The site considered here asks a binder to satisfy two kinds of chemistry at once. Its strands expose nonpolar side chains, while the neighbouring loops and a helix carry charges, amides and backbone groups that give up water when covered. The target was a DUF1566 domain-containing protein from Flavonifractor, and the sequence used may be a single domain of it.

Target sequence: MANYTEHYQLHQWEPGDAFLRTDFNEDLEKIDAALEDKGNCRIATGSYAGTGEYGNSHPNTIQLPFPAQIVLLDVSTCHSFNSTPEYYLLFRQASSFIPNDTSNGANVLSWSDSSVSWHYTDSHSDGPFYQFNKSGQTYHYIIIG

The starting design was a 63-residue minibinder with three helices: STEREELREEMRKALRQKREEARRSGSRRRQENLDHLQELFQEADEENNVDLMKIIIIIVERL

Structure prediction before any mutation:
């Protein structure tokens, strides 16, 4: 008579127990389901220094170690322009994001399996700030997916 | 599983709260972010990606 493991109830055979293919398949199904349930989200972090440039000719690019669904830009350590949130979300499913609710421009996103790039669309004296590329600033990010 | 059902309920509660906050402030950006996060949560749920579901909830709660 087989005993069972504590957490996933897998067979633990004793001498004299029957050694059945169906018992193996049952255990494999439990292991497969458990691995599926453990989660499969990848996370990486990094940072870049702002160059002070902006616009179509000077995009920002983050290299992706995997094809991510979200890049979270953490700007909490930067002095934000009036009412700027502490975090910005770059979604793989989105073609743009705005730097605040009142800006006339947006950051246009371009995604590949290995990178995400963006640039601010309007000509503006605060363009480098709106593109999160201000000289003297360090921008931290979390890659998720 | 019970954990995924709990995550779905937690997400629904967080979304309701944060959509109300975004509506009161008139924030177009927050509304768009919440829409994208809801879509990604549904995709993560369909793929049984529990860790991503949890991360999305944390992001929603911090908006």
């Amino acid at each position: 008579m087989a005993n069972y493991t504590e957490h996933y109830q897998l067979h633990q055979w004793e001498p004299g127990d029957a050694f059945l293919r169906t018992d193996f398949n049952e255990d494999l199904e439990k292991i497969d389901a458990a691995l599926e349930d453990k989660g499969n989200c990848r996370i990486a972090t990094g940072s870049y220094a702002g160059t002070g440039e902006y616009g179509n000719s000077h995009p920002n690019t983050i290299q992706l170690p995997f094809p991510a669904q979200i890049v979270l830009l953490d700007v909490s350590t930067c002095h934000s322009f009036n009412s700027t949130p502490e975090y910005y979300l770059l979604f793989r499913q989105a073609s743009s994001f705005i730097p605040n609710d009142t800006s006339n421009g947006a950051n246009v996103l371009s995604w590949s399996d290995s990178s995400v790039s963006w640039h601010y669309t309007d000509s503006h004296s605060d363009g480098p700030f709106y593109q999160f590329n201000k000289s003297g600033q360090t921008y931290h990010y979390i890659i998720i997916g | 599983s019970t954990e995924r059902e709990e995550l779905r309920e937690e997400m629904r509660k967080a979304l309701r709260q944060k959509r109300e906050e975004a509506r009161r402030s008139g924030s177009r950006r927050r509304q768009e972010n919440l829409d994208h996060l809801q879509e990604l949560f549904q995709e993560a749920d369909e793929e049984n990606n529990v860790d991503l579901m949890k991360i999305i909830i944390i992001i929603v709660e911090r908006l």

All structures and outcomes below were computed, and none has been tested in the laboratory. Each trial edited the incumbent, the best design up to that point, and was compared with it.

Trial 1 made the edit R29E in the binder's second helix. The arginine had lain against target residues P85, Y88 and I98, and its backbone had hydrogen-bonded to the target's D101. The result was a predicted loss. Glutamate only grazed those residues, and the bonds from binder S27 and R28 to D101 disappeared too. A shorter, acidic side chain probably fitted poorly beside the target's aspartate.

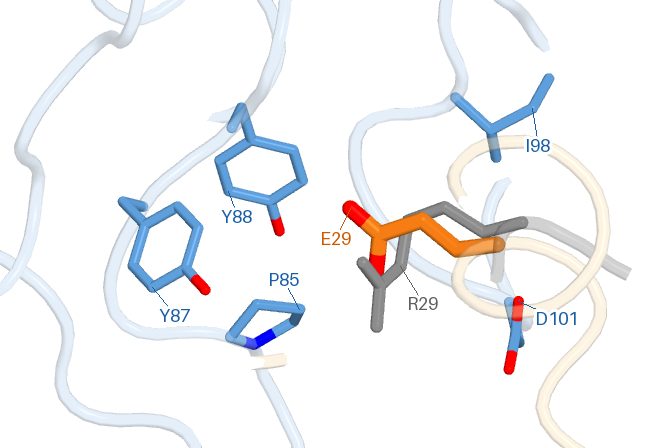
R29E near target P85, Y88, I98 and D101, with the old side chain in gray, the new one in orange and target residues in blue. These views use one predicted model apiece and draw its polar contacts as dashes; the discussion ignores those that don't recur across predictions.

Trial 2 tested I59H in the third helix, where isoleucine had rested against the target's L89. This edit was predicted to weaken binding greatly. No reliable placement of the binder emerged, so new contacts could not be read. The likely difficulty was a polar imidazole ring in nonpolar surroundings that offered it little hydrogen bonding.

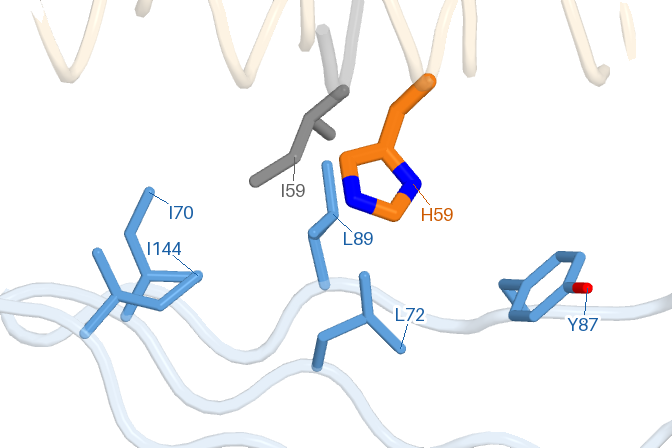
I59H among target I70, L72, Y87, L89 and I144.

Trial 3 combined R29K+E43K. Binder R29 had its contacts with target P85, Y88, I98 and D101, while E43, further along the same helix, hydrogen-bonded to target Q93. Predicted binding was about the same, and the starting design stayed. K29 preserved the contacts with Y88, I98 and D101 and formed a salt bridge with target E86, whereas K43 merely brushed target Q69. Set beside trial 1, this suggested that position 29 suited a long, positive side chain.

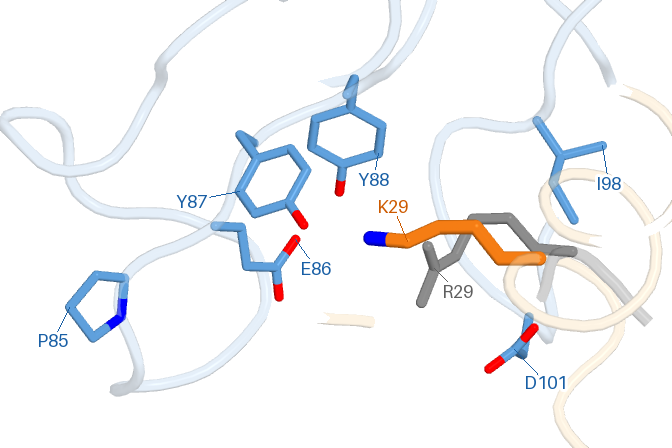
R29K with target P85, E86, Y88, I98 and D101.

Trial 4 introduced D51S near the start of the third helix, where the aspartate had leaned on the target's G39. It brought a predicted gain and became the incumbent. Serine hydrogen-bonded to the backbone of G39 and settled against target N40 and C41. A small, neutral hydroxyl could probably approach this loop more easily than a carboxylate, which is costly to strip of water and is repelled by backbone carbonyls.

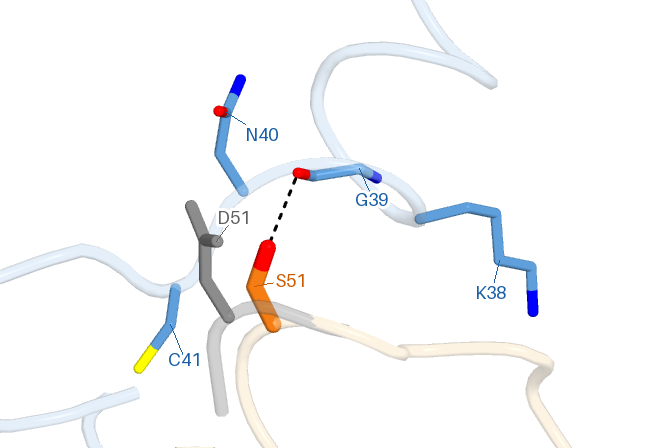
D51S beside target K38, G39, N40 and C41.

Trial 5 tried S27R+L37R+S51F. In the binder, loop residue S27 had bonded to target D101, L37 in the second helix had touched target F91, and S51 had fitted against the target's G39 to C41. A large predicted loss followed, and the complex could not be modelled with confidence. Placing a charge against F91 or a bulky ring against the loop could each have been harmful, as could losing the S27 hydroxyl, but the trial did not separate these effects.

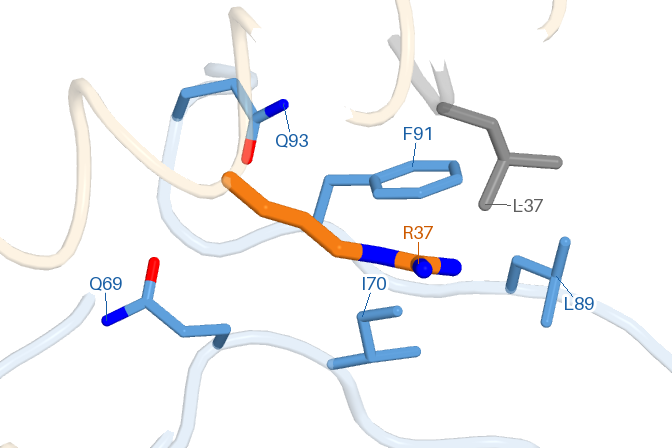
L37R, with the variant laid onto the earlier design's pose, near target Q69, I70, L89, F91 and Q93.

Trial 6 paired E43Q+L52F. In the incumbent, E43 no longer made a lasting contact with the target, and L52 in the third helix touched target C41. The pair was predicted to strengthen binding, and both edits were carried forward. Q43 also stayed clear of the target, but F52 reached beyond C41 to target Q69, I70, I144 and G145. Binder L40 gained contacts with target F91 and Q93, and binder E39 bonded to Q93. Better filling by the aromatic ring was a plausible explanation, although removing the charge at 43 may also have contributed.

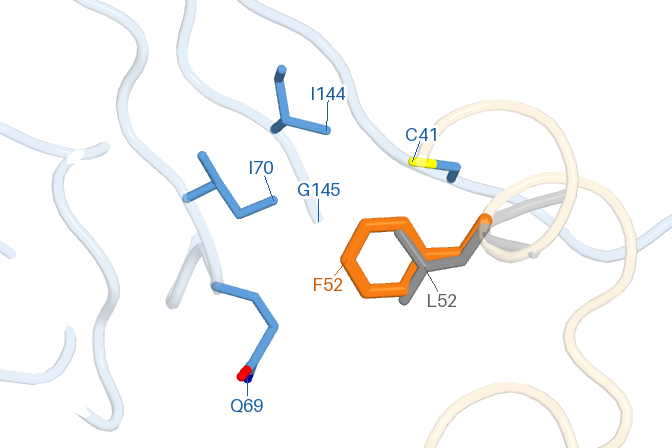
L52F with target C41, Q69, I70, I144 and G145.

Trial 7 reversed two charges with E3R+E39K. E3, in the binder's first helix, had no persistent partner on the target, while E39, in the second, held its bond to target Q93. The prediction was essentially unchanged, and neither edit was kept. R3 and binder K54 formed salt bridges with target D37, while K39 drew almost clear of Q93. Exposed ion pairs compete with water, so these may have been worth little or may have only offset the lost bond.

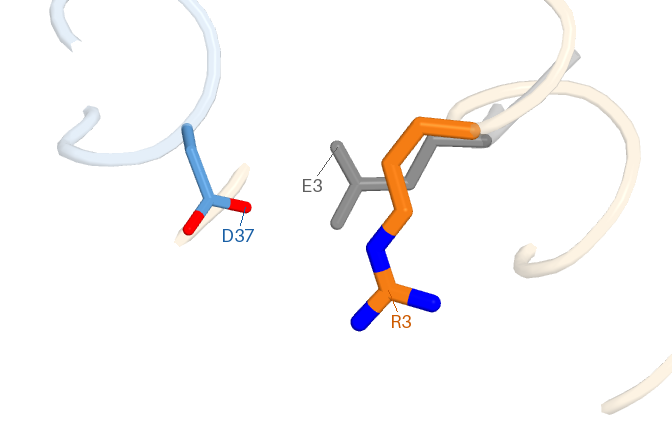
E3R and target D37.

Trial 8 made the edit R28E at the start of the second helix. The arginine had lain along target I98, with its backbone bonded to target D101. Here the outcome was a predicted loss. E28 kept only a faint contact with D101, and binder R29 exchanged its backbone bond to that residue for a salt bridge. As in trial 1, an added carboxylate near D101 appeared to disturb the backbone bonding.

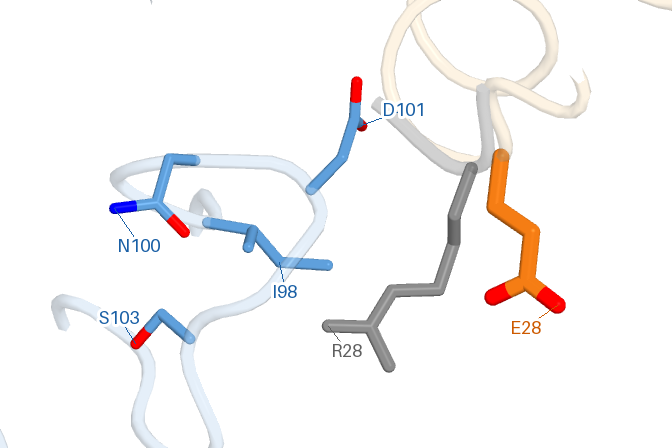
R28E near target I98, N100, D101 and S103.

Trial 9 examined E3R+E39K+V50P. Binder E3 had been free of the target, E39 had bonded to target Q93, and V50, at the start of the third helix, had skimmed target D37. There was no appreciable predicted change, so the incumbent stood. R3 and K39 behaved as in trial 7, and P50 met the target's E36. Proline was probably tolerated because the first turn of a helix does not need the amide hydrogen that it lacks.

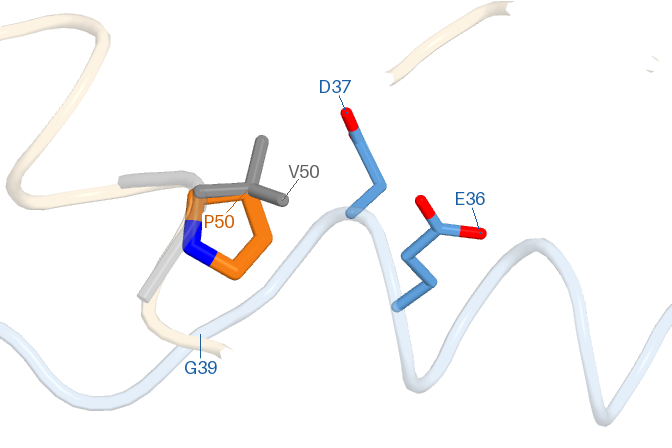
V50P beside target E36, D37 and G39.

Trial 10 tested E39S alone, replacing the glutamate that bonded to target Q93. Predicted binding held level, and the edit was not adopted. Serine made its own hydrogen bond to Q93, suggesting that neither the length nor the charge of glutamate was needed.

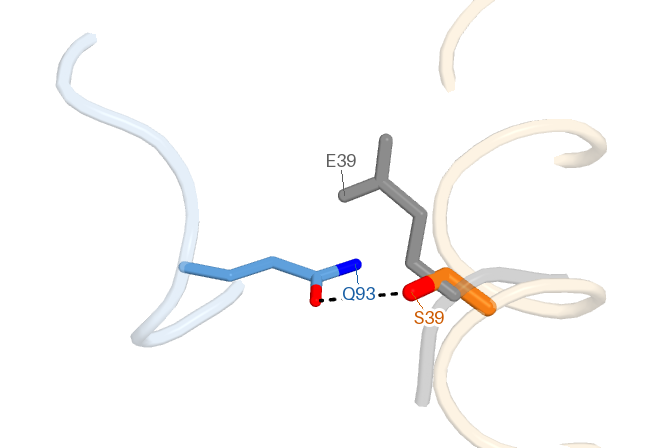
E39S and target Q93.

Trial 11 brought together R28L+V50A+I59L. Binder R28 had engaged target I98 and D101, V50 had lightly touched D37, and I59 had rested on L89. The combination was predicted to be roughly neutral and was set aside. L28 scarcely met D101, A50 had no regular partner, and L59 sat loosely near target I70, L72, Y87 and L89. Binder R29 traded its backbone bond to D101 for a salt bridge and shifted from I98 to P85, while binder N33 left L89.

The same trade at R29 had occurred in trial 8, so it could not by itself explain that predicted loss. Position 28 seemed more sensitive to gaining a negative charge than to losing a positive one. Position 59 apparently accepted another aliphatic residue far more readily than histidine.

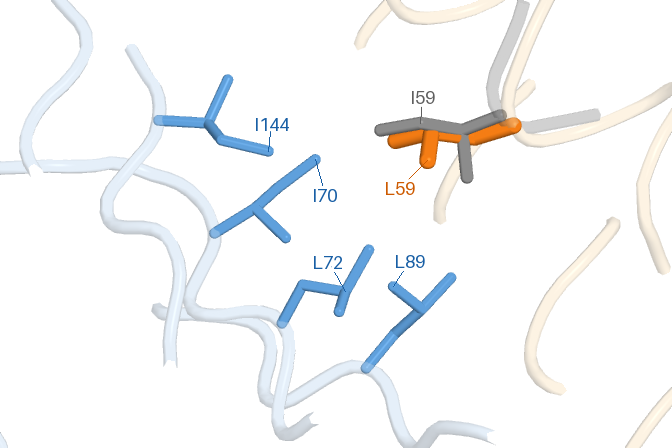
I59L among target I70, L72, L89 and I144.

Trial 12 applied R29K+E39K+N49D. Binder R29 had contacted target Y88, I98 and D101, and E39 had bonded to Q93. N49, in the loop before the third helix, had hovered near the target's G39 to C41. Together the edits were predicted to weaken binding. K29 again paired with target E86, K39 hardly reached Q93, and D49 lay against G39. Binder N33 lost target F91, and S51 lost a bond it had been making to the backbone of C41. Since both lysines had appeared in neutral trials, suspicion fell on the carboxylate beside the target loop, though N49D was never tested alone.

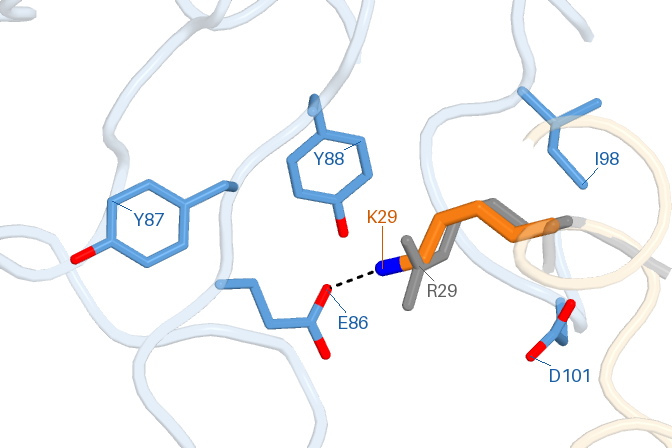
R29K near target E86, Y87, Y88, I98 and D101.

Trial 13 joined S27P+F52Y. Binder S27 had hydrogen-bonded to target D101, and F52 had spanned target C41, Q69, I70, I144 and G145. The predicted loss was large. Proline, which cannot donate a hydrogen bond, made only slight contact with D101, and the bonds from the R28 backbone to D101 and from S51 to C41 were lost. Y52 bonded to the backbone of G145 but left I70. Both ends of the interface had changed, so neither edit could be singled out.

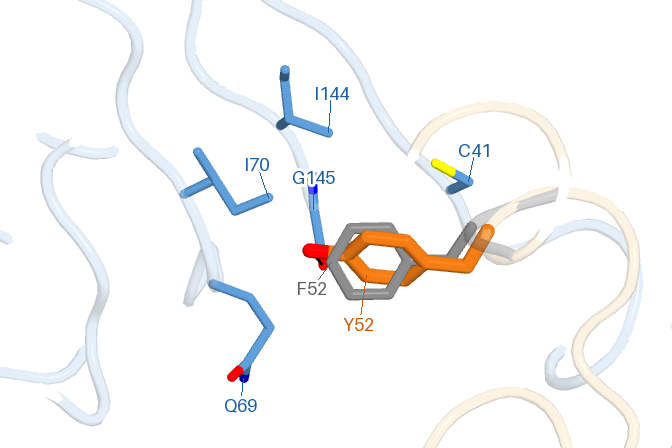
F52Y with target C41, Q69, I70, I144 and G145.

Trial 14 tried S25R+V50P. S25, at the end of the binder's first helix, had not engaged the target, and V50 had been just within reach of target D37. The variant was predicted to bind about as well as the incumbent, which was retained. R25 found no partner and P50 grazed target E36. The bonds from binder E39 to Q93 and from S51 to C41 both vanished, suggesting that neither was essential.

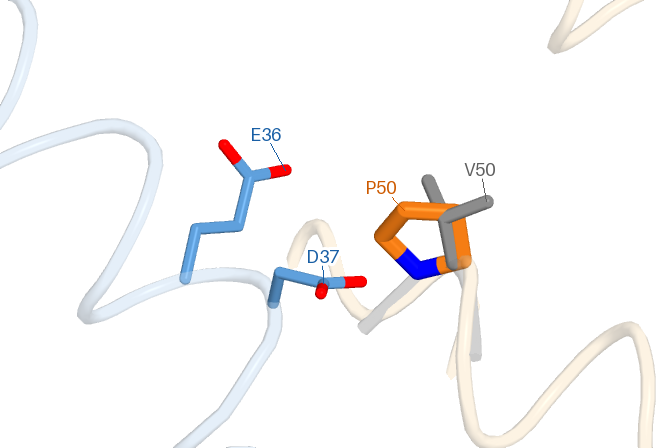
V50P near target E36 and D37.

Trial 15 made the edits E39F+Q43R+F52I. Binder E39 had bonded to target Q93, Q43 had lacked a stable contact, and F52 had covered the patch formed by C41 and its neighbours. Binding was predicted to weaken sharply. F39 lay against Q93 and R43 bonded to target Q69, but I52 retained only C41, and S51 lost its bond to that residue. The missing ring at 52 was a likely cause, consistent with trial 6, although the other edits may have shared responsibility.

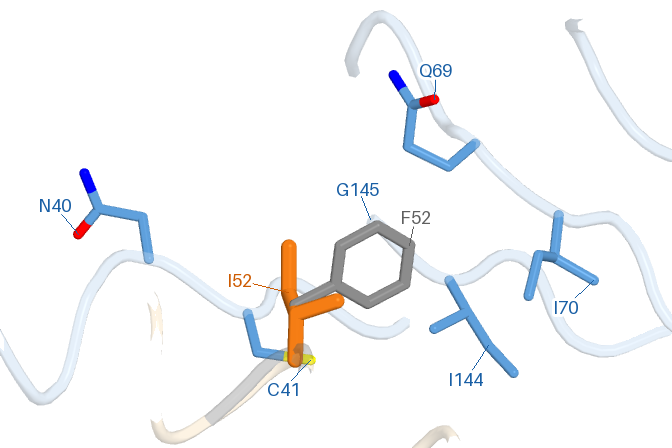
F52I with target C41, Q69, I70, I144 and G145.

Trial 16 combined E32F+H36Q+V50P. In the second helix, E32 had made no lasting contact, while H36 had touched target F91, Q93 and A94 and bonded to Q93 through its backbone. V50 had only skirted target D37. This set produced a predicted gain, and all three edits entered the incumbent.

F32 now covered A94, while Q36 kept the F91 contact and the backbone bond and added a side-chain bond to Q93. P50 settled against target D37 and K38. Binder R28 engaged D101 more fully and N49 met target N40, although the bonds from E39 to Q93 and from S51 to C41 lapsed. Because V50P had twice appeared in neutral trials, the new nonpolar cover and amide bond were the likelier sources of the gain, but no edit was isolated.

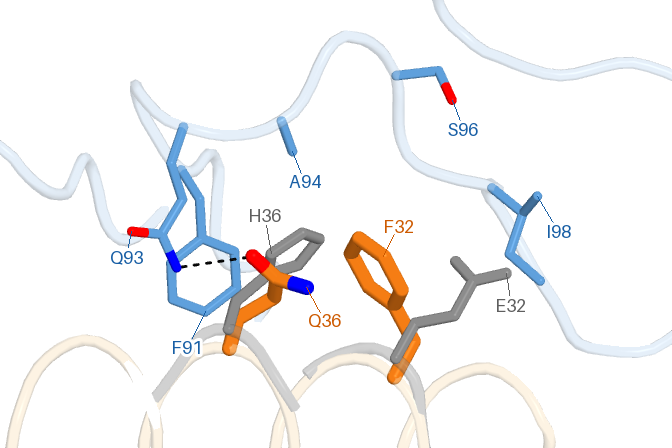
H36Q and E32F near target F91, Q93, A94, S96 and I98.

Trial 17 tested P50D, replacing the proline that lay against target D37 and K38. The predicted effect was negligible, and proline stayed. Aspartate made only glancing contact with those residues, binder S51 lost a backbone-to-backbone bond with K38, and binder F52 gained contact with target I144. Having accepted valine, alanine, proline and aspartate, position 50 seemed to ask little of its side chain.

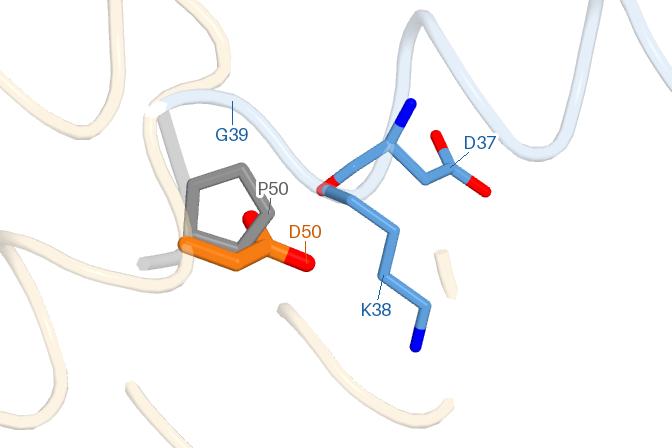
P50D beside target D37, K38 and G39.

Trial 18 made F52Y on its own, in an incumbent whose phenylalanine touched target C41, Q69 and I70. It gave a predicted loss. Tyrosine kept C41 and Q69 and reached G145, but left I70, as it had in trial 13. Accommodating the hydroxyl probably displaced the ring from that nonpolar contact.

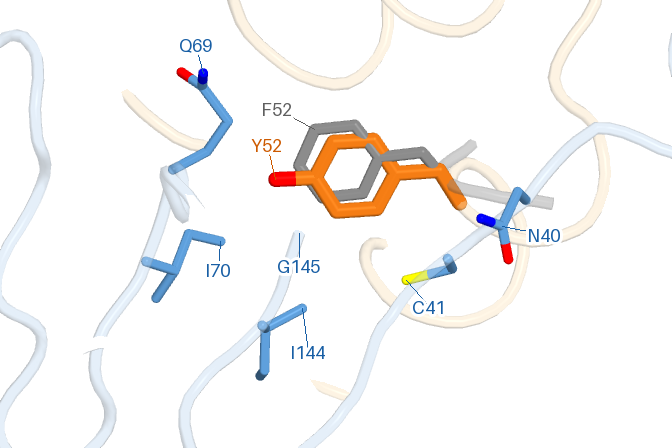
F52Y near target C41, Q69, I70, I144 and G145.

The best design overall was therefore the one from trial 16, carrying E32F+H36Q+E43Q+V50P+D51S+L52F. Its interface was modelled with confidence, and it showed a large predicted gain over the start.

Final sequence: STEREELREEMRKALRQKREEARRSGSRRRQFNLDQLQELFQQADEENNPSFMKIIIIIVERL

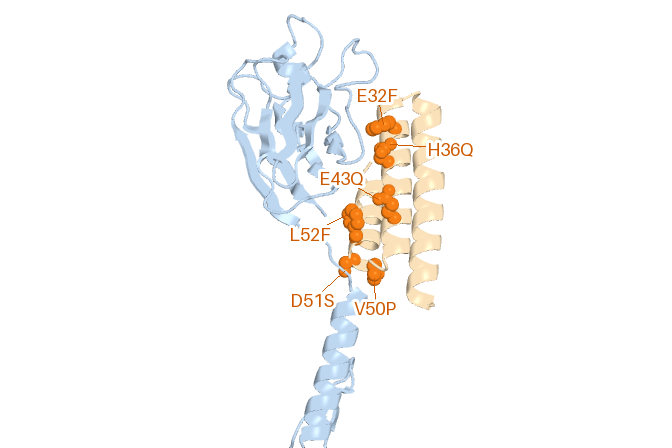
The whole final complex, with the target in pale blue, the binder in pale orange and side chains that differ from the start as orange spheres.

Taken together, the predictions favored a nonpolar centre over the target's C41, I70, L89 and F91, supplied by binder L37, L40, F52, I55 and I59. Phenylalanine was the preferred residue at 52, and position 59 suited an aliphatic side chain. Beside this centre, the favored design placed F32 over target A94 and Q36 against target Q93, although their separate contributions remained unknown.

At the target loop around D101, the predictions favored keeping binder S27 as a hydrogen-bond partner, a long basic residue at 29 and a non-acidic one at 28. At the target's K38 to C41, they favored a small hydroxyl at binder position 51 and, less certainly, a neutral amide at 49. They argued against glutamate at 28 or 29, aspartate at 51, histidine at 59 and tyrosine at 52. Proline or arginine at 27, arginine at 37, phenylalanine at 51 and isoleucine at 52 were suspect, having appeared only in combinations with large predicted losses. Positions 3, 25 and 50 looked permissive, and extra salt bridges at the rim brought no evident predicted gain.